Researcher: The target is an oxidoreductase from Thermoproteaceae: MKIYEVKGPCPELGVTLARIAAELGEGEEALVVSKWRYVINDLKNSASLLGLEIVAVQEQGDRVQVVVKKSRQALHL

The starting antibody Fv, numbered sequentially along its heavy (H:) and light (L:) chains, is: VH: QITLKESGPTLVKPTQTLTLTCTVSGFSLTEYLVHWIRQPPGKALEWLGVILWDDFTNYNAAFMSRLTITKDNSKNQVVLTMNNMDPVDTATYYCARGKRLTTVIDYWGQGTLVTVSS VL: DIQMTQSPSSLSASVGDRVTITCKASQDIYEYLAWYQQKPGKAPKLLIYDADTLETGVPDRFSGSGYGTDFTFTISSLQPEDIATYFCQQTARFPMTFGQGTKLEIK

Here is the predicted structure of the unmutated complex.
């Protein structure tokens, strides 16, 4: 599992999400880690625009972990 | 010269708490994650959990109710605590380092055998 | 949880033989598979990660391939020092899970 660390405020999350979207194949998961709580809300608001799905969110103290998945539309028989 | 070494008791009675210490050298616990893994005799390896450089922990759900992983960055120590030990918990216990920014293990400790019996 | 099924459980081969071990995941793990070598009384050693990437310092007779659910580990020409147990691990999702291992012996 690849781990992506968000070490600061904007634009750090945006840069990180663009990297994740470029590096993950369809259906792959990655871990986003940060001590910046804004990451959770901003991911919820922007992940789908980059084709990313939030699979899990966990918090421990001031630290956050988010599992993201590069989503696809599977509509075929 | 990256090393990890497990230390602690080799014999534990049922219901007692196991505490194992992983002492690391050649790298910083502020930069690398550490896994705990065990191997029961004659069985596959079992992943117990991980502690990240920021102290965030992920546990195997099968052990989560009785498992705690902590660390002291200044002492180069990662500590496994497992409550309510049972003879089925008899295993060799390993600590292991993850590669930078992945869950891939690149260095393992030698392991320590823990026997749980009366 | 992702179950890893490794085969064979044991293998006997001659020096110079090509050795193949397989690992199958119960779910798609993409390239996120590692192979380890463990000699008796020693710590496990990483050989291959991300299915096909050779760890630094590992001899090139070791190789890996696969993507998705089916993975292969190969020793192109078996050497006497390759006597060990080999096991795979998926590194794609928590909890991390391992194959049962393959004990490799020289005839």
């Amino acid at each position: 599992m690849k781990i992506y660390e968000v070490k600061g405020p904007c634009p750090e999350l945006g840069v990180t999400l663009a990297r994740i979207a470029a590096e993950l194949g369809e259906g792959e998961e990655a871990l986003v880690v940060s001590k910046w709580r804004y990451v959770i809300n901003d991911l919820k608001n922007s992940a789908s625009l980059l084709g990313l799905e939030i699979v899990a969110v966990q918090e421990q103290g001031d630290r956050v972990q988010v599992v993201v998945k590069k989503s696809r539309q599977a509509l075929h028989l | 010269q990256i090393t990890l070494k497990e230390s602690g008791p080799t014999l534990v009675k049922p219901t007692q708490t196991l505490t194992l210490t992983c002492t690391v050298s050649g790298f910083s616990l502020t930069e690398y994650l550490v896994h705990w893994i065990r191997q029961p005799p004659g069985k596959a390896l079992e992943w117990l959990g991980v502690i990240l450089w920021d102290d965030f922990t992920n546990y195997n759900a099968a052990f989560m109710s009785r498992l705690t992983i902590t660390k002291d960055n200044s002492k180069n120590q990662v500590v496994l605590t497992m409550n309510n030990m049972d003879p089925v918990d008899t295993a060799t216990y390993y600590c292991a380092r993850g590669k930078r920014l992945t869950t891939v293990i690149d260095y393992w400790g030698q392991g320590t055998l823990v026997t749980v019996s009366s | 949880d992702i179950q890893m099924t490794q085969s064979p459980s044991s293998l006997s081969a001659s020096v110079g033989d090509r050795v193949t071990i397989t690992c199958k995941a119960s779910q798609d793990i993409y390239e996120y598979l590692a192979w380890y070598q463990q000699k008796p009384g020693k710590a496990p050693k990483l050989l291959i990660y991300d299915a096909d990437t050779l760890e630094t310092g590992v001899p090139d007779r070791f190789s890996g391939s696969g993507y998705g659910t089916d993975f292969t580990f190969t020793i192109s020409s078996l050497q006497p020092e390759d006597i060990a147990t080999y096991f795979c691990q998926q590194t794609a999702r928590f909890p991390m899970t391992f194959g049962q291992g393959t004990k490799l012996e020289i005839k």

Modeller: All structures and binding effects here are predictions, not experimental findings.

Researcher: The first candidate combines H:leucine 101 to asparagine, L:tyrosine 30 to glutamine and L:phenylalanine 94 to leucine. It binds about as well as the start: true or false?

Modeller: False; it is predicted to bind better and becomes the baseline. H:Asn101 keeps the backbone hydrogen bond with target Ile3, and L:Leu94 remains peripheral. L:Gln30 gives up tyrosine's packing on target Gly27 and Glu28 and its bond to the Gly27 backbone. L:Arg93 now bonds to that backbone, and L:Tyr32 to target Lys2. This candidate alone cannot apportion the credit.

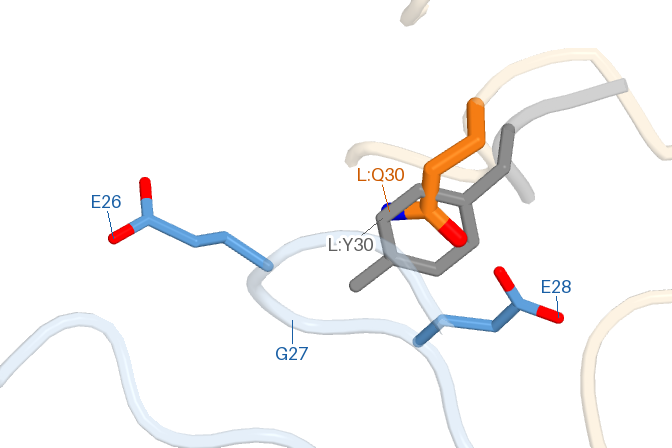
L:tyrosine 30 to glutamine, old side chain gray and new orange, with target Glu26, Gly27 and Glu28 in blue. Here and below, any dashes link polar atoms that lie close in one sampled model; the discussion ignores those that don't recur across predictions.

Researcher: Would ordering L:threonine 91 to histidine give me a better binder?

Modeller: No, an equivalent one is predicted, so threonine stays. Both bond backbone to backbone with target Met1, which plausibly makes the side chain secondary.

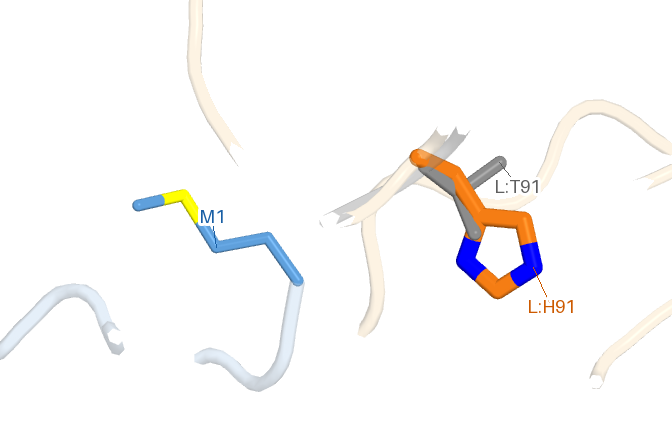
L:threonine 91 to histidine beside target Met1.

Researcher: Would L:glutamine 30 to tyrosine loosen the grip?

Modeller: Yes, the predicted grip loosens, although the old contacts with target Gly27 and Glu28 return. The contacts don't explain the loss, but this reversal isolates glutamine's advantage.

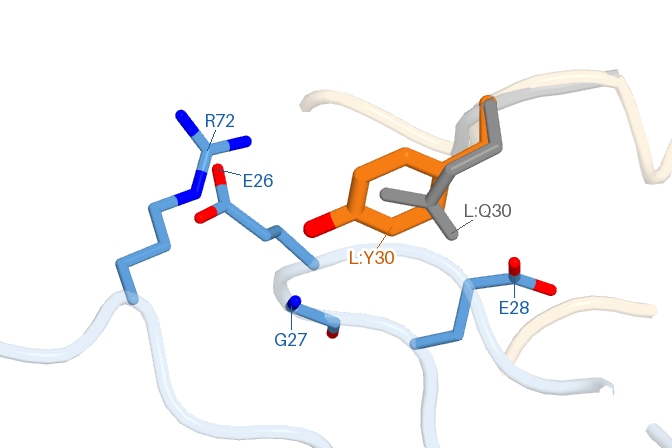
L:glutamine 30 to tyrosine near target Glu26, Gly27 and Glu28.

Researcher: H:asparagine 101 to valine matches the baseline: true or false?

Modeller: False; predicted binding is far worse. The backbone bond with target Ile3 survives, and H:Leu52 gains packing on target Val33, so no lost contact accounts for it. Perhaps the loop needs a backbone shape that suits asparagine better than branched valine.

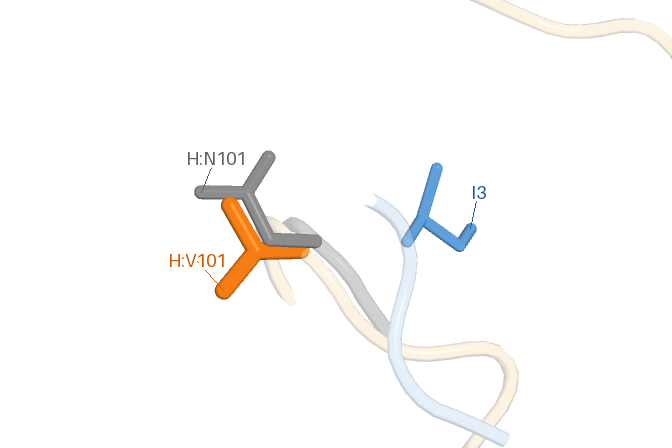
H:asparagine 101 to valine beside target Ile3.

Researcher: Would H:tryptophan 53 to lysine give me a better binder?

Modeller: No, a far worse one is predicted. Tryptophan lies against target Ile3 and Glu5, whereas lysine only grazes Glu5 despite its opposite charge. H:Asp54 also loses its hold on target Arg63 and sits near the like-charged Glu5. The broad ring probably both covers the strand and positions its own loop.

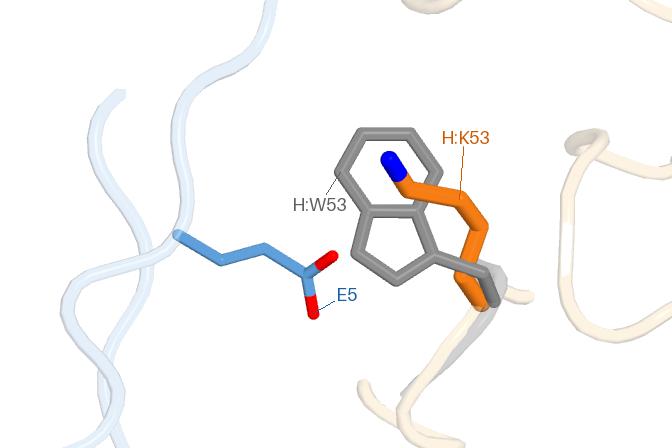
H:tryptophan 53 to lysine near target Glu5, with the old binder laid onto the new pose.

Researcher: Would L:threonine 91 to serine lose grip?

Modeller: No, the modelled grip stays about the same, and threonine is kept. H:Trp53 loses packing on target Glu5, but the backbone bond to target Met1 persists, again suggesting a tolerant position.

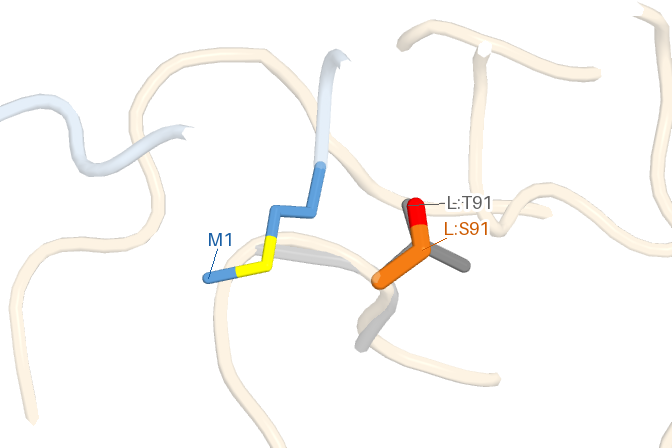
L:threonine 91 to serine beside target Met1.

Researcher: H:phenylalanine 56 to leucine binds about equally: true or false?

Modeller: False; it is predicted to bind worse. Phenylalanine spans target Gln58 to Gln60 and Arg63 to Gln65. Leucine reaches target Val33 but leaves Gln58 and Glu59, while H:Trp53 loses packing on target Ile3. Hydrophobicity alone seems not to replace a flat ring across these strands.

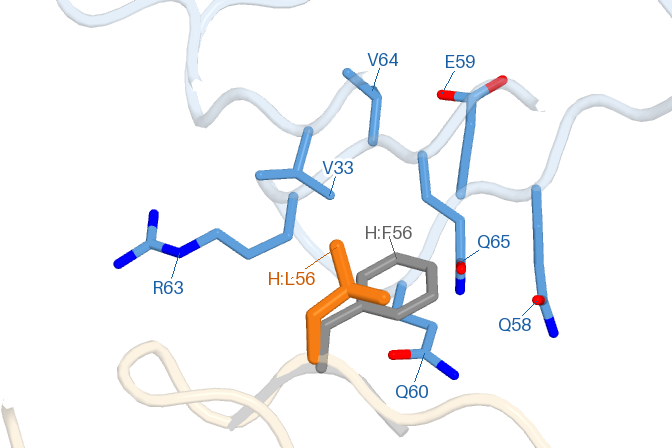
H:phenylalanine 56 to leucine among target Val33, Gln58 to Gln60 and Arg63 to Gln65.

Researcher: Would ordering L:glutamine 30 to lysine improve my binder?

Modeller: No, expect a worse one. Lysine bonds to the target Glu26 backbone and rests on Glu28, both of which glutamine only brushes, but forms no salt bridge. L:Tyr32 loses its bond to target Lys2, and L:Arg93 its bond to target Gly27, which may outweigh the gains.

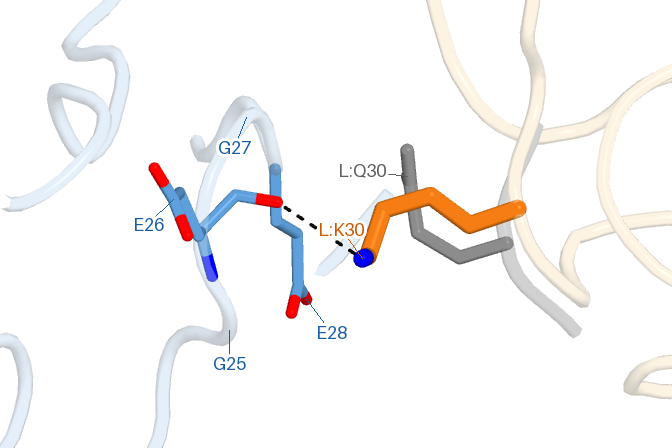
L:glutamine 30 to lysine beside target Gly25 to Glu28.

Researcher: Would L:tyrosine 32 to asparagine weaken the grip?

Modeller: No, the predicted grip tightens, and this becomes the baseline. Asparagine keeps the hydrogen bond to target Glu28, dropping the ring's packing there and its bond to target Lys2. A compact hydrogen-bond donor may suit this acidic edge better, though the contacts alone don't explain the gain.

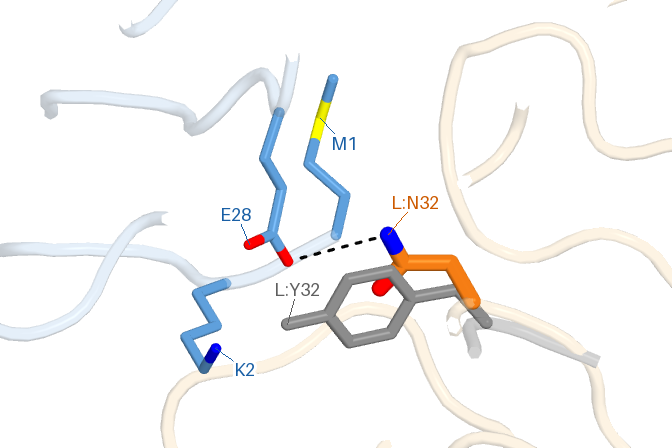
L:tyrosine 32 to asparagine near target Met1, Lys2 and Glu28.

Researcher: H:phenylalanine 56 to histidine, H:threonine 57 to tyrosine and H:threonine 102 to lysine together match the baseline: true or false?

Modeller: False; computed binding is far worse. H:His56 leaves target Gln58 to Gln60 for Val33 and Ser34. H:Tyr57 loses threonine's side-chain bond to target Gln60 while adding other contacts, and H:Lys102 remains marginal. The lost phenylalanine packing is a plausible cause, but is not isolated.

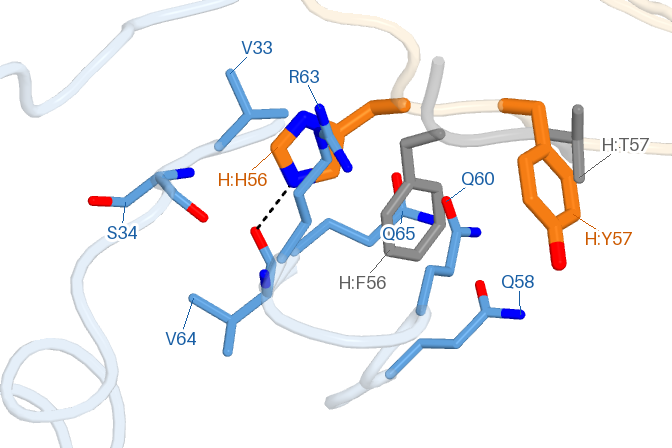
H:phenylalanine 56 to histidine and H:threonine 57 to tyrosine near target Val33, Ser34, Gln60 and Arg63.

Researcher: Would H:tryptophan 53 to tyrosine, H:aspartate 54 to glutamate and L:glutamine 30 to histidine give a better binder?

Modeller: No, a far worse one is predicted. H:Tyr53 loses tryptophan's packing on target Ile3 and hydrogen bond to Glu5. H:Glu54 gains a salt bridge with target Lys35 but approaches the negative Glu5, and H:Phe56 slips off target Gln58 to Gln60. L:His30 adds a bond to the target Glu26 backbone. Any of these replacements could contribute.

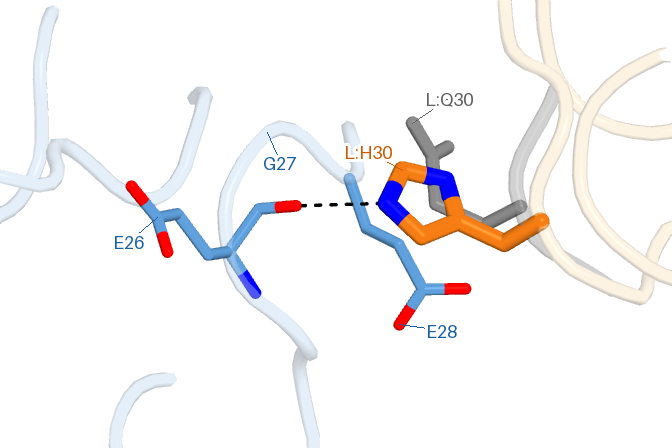
L:glutamine 30 to histidine beside target Glu26, Gly27 and Glu28.

Researcher: Would L:leucine 94 to isoleucine cost any grip?

Modeller: No, the predicted grip is about the same, so leucine stays. Either isomer only skims target Met1, leaving little to change.

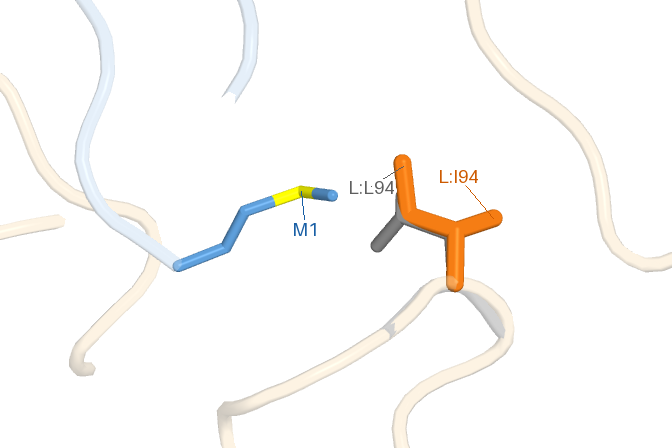
L:leucine 94 to isoleucine near target Met1.

Researcher: L:glutamine 30 to tyrosine, L:glutamate 31 to asparagine and L:asparagine 32 to tyrosine leave binding about equal: true or false?

Modeller: False; it is predicted to be far worse. L:Asn31 removes a like charge near target Glu28 but makes no lasting contact, and both tyrosines press against Glu28 again. Each tyrosine fares worse than its amide counterpart in single comparisons, so they are likely contributors. The effect of L:Asn31 alone is unknown.

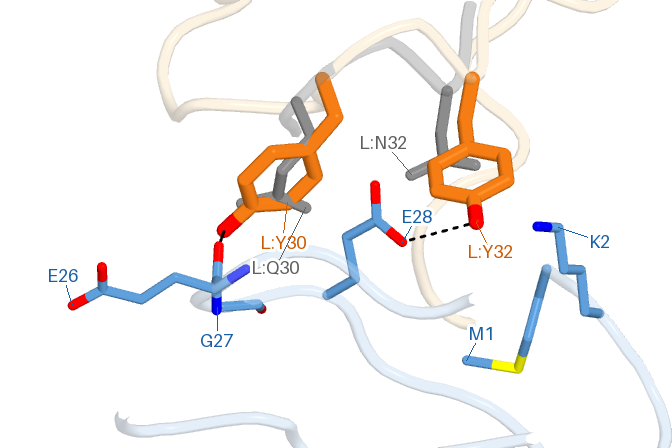
L:glutamine 30 to tyrosine and L:asparagine 32 to tyrosine near target Lys2, Gly27 and Glu28.

Researcher: Would ordering H:phenylalanine 56 to proline, L:threonine 91 to aspartate and L:arginine 93 to asparagine improve binding?

Modeller: No, expect a far worse binder. H:Pro56 retains packing only on target Arg63 and Gln65. L:Asn93 trades the salt bridge with target Glu29 for a hydrogen bond and releases Gly27, while L:Asp91 still holds target Met1. The lost packing and charge pairing may both matter.

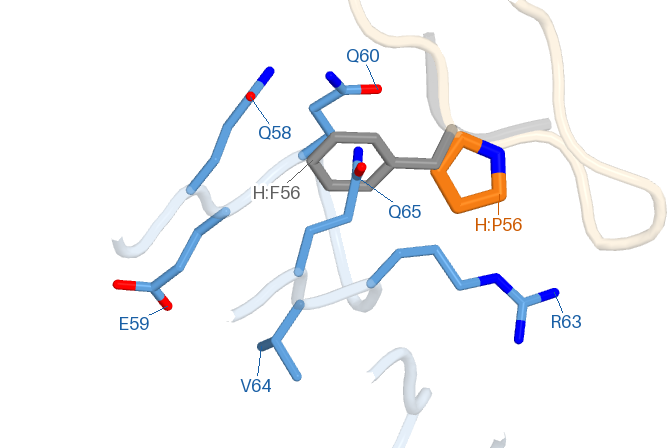
H:phenylalanine 56 to proline beside target Gln58 to Gln60 and Arg63 to Gln65.

Researcher: Would H:threonine 57 to lysine loosen the grip?

Modeller: No, the computed grip holds about level, and threonine stays. The side-chain bond to target Gln60 disappears while the backbone bond remains, so the hydroxyl appears dispensable.

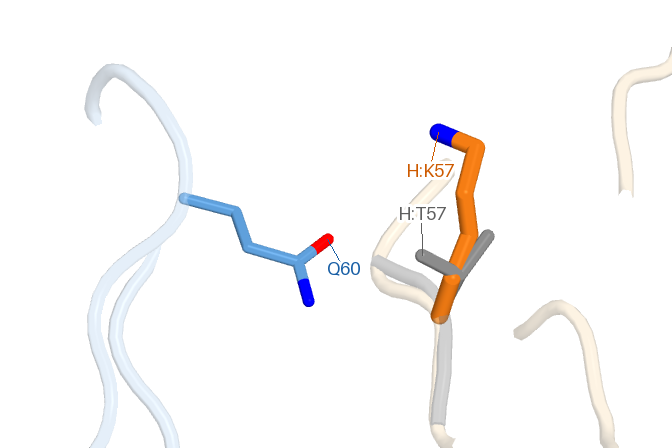
H:threonine 57 to lysine beside target Gln60.

Researcher: H:phenylalanine 56 to tyrosine, H:asparagine 101 to lysine and H:threonine 102 to valine equal the baseline: true or false?

Modeller: False; predicted binding is far worse, and the pose shifts. H:Tyr56 moves toward target Glu5, Val33 and Ser34. H:Trp53 loses its bond to target Glu5, and H:Asp54 releases target Arg63. H:Lys101 keeps its backbone bond and H:Val102 settles against target Met1 and Lys2. The shift cannot be assigned to one replacement.

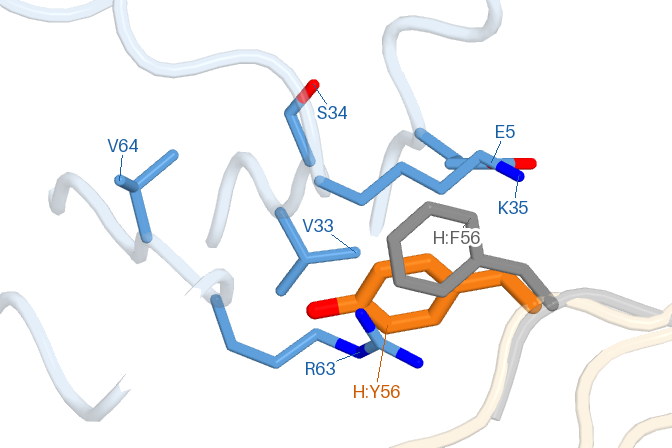
H:phenylalanine 56 to tyrosine near target Glu5, Val33, Ser34 and Arg63, with the old binder laid onto the new pose.

Researcher: Would H:phenylalanine 56 to tryptophan give me a better binder?

Modeller: No, a far worse one is predicted. Tryptophan keeps most of the packing, losing target Val64, and bonds to target Gln65, while H:Asp54 gains a salt bridge with target Arg63. These contacts don't explain so large a loss; the bigger ring may fit poorly.

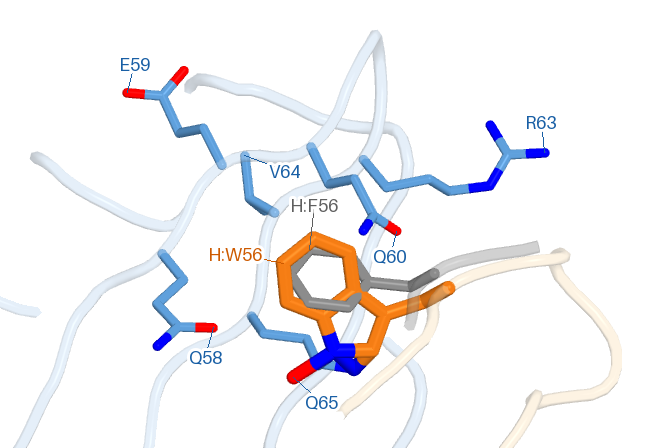
H:phenylalanine 56 to tryptophan beside target Gln58 to Gln60 and Arg63 to Gln65.

Researcher: Which design is best overall?

Modeller: The one carrying H:Asn101, L:Gln30, L:Asn32 and L:Leu94, predicted to bind far better than the start through a confidently modelled interface: VH: QITLKESGPTLVKPTQTLTLTCTVSGFSLTEYLVHWIRQPPGKALEWLGVILWDDFTNYNAAFMSRLTITKDNSKNQVVLTMNNMDPVDTATYYCARGKRNTTVIDYWGQGTLVTVSS VL: DIQMTQSPSSLSASVGDRVTITCKASQDIQENLAWYQQKPGKAPKLLIYDADTLETGVPDRFSGSGYGTDFTFTISSLQPEDIATYFCQQTARLPMTFGQGTKLEIK

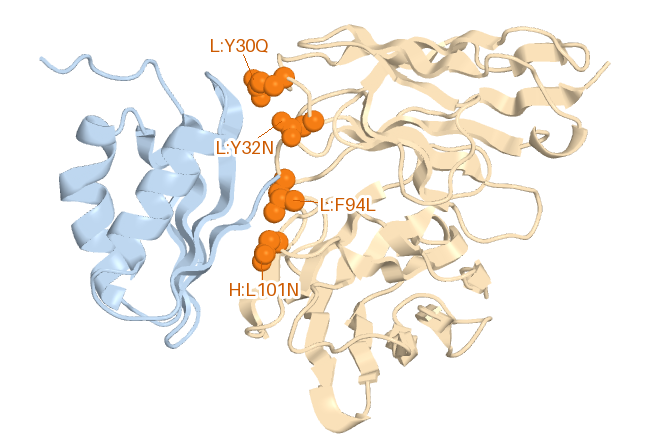
The final complex, target pale blue and binder pale orange, with side chains that differ from the start as orange spheres.

Researcher: What does this target want from a binder?

Modeller: The predictions favor H:Trp53 against target Ile3 and Glu5, and H:Phe56 across the strands from target Gln58 to Gln65. Backbone bonds hold the target's N-terminus through H:Asn101, H:Thr103 and L:Thr91. Near target Glu28, the neutral amides L:Gln30 and L:Asn32 are preferred, while L:Arg93 pairs with target Glu29. H:Thr57, L:Thr91 and L:Leu94 tolerate the single replacements tried.

The predictions disfavor lysine at H:53, leucine or tryptophan at H:56, valine at H:101, tyrosine or lysine at L:30, and tyrosine at L:32. Several of these add contacts, so extra contacts alone are a poor reason to keep a replacement.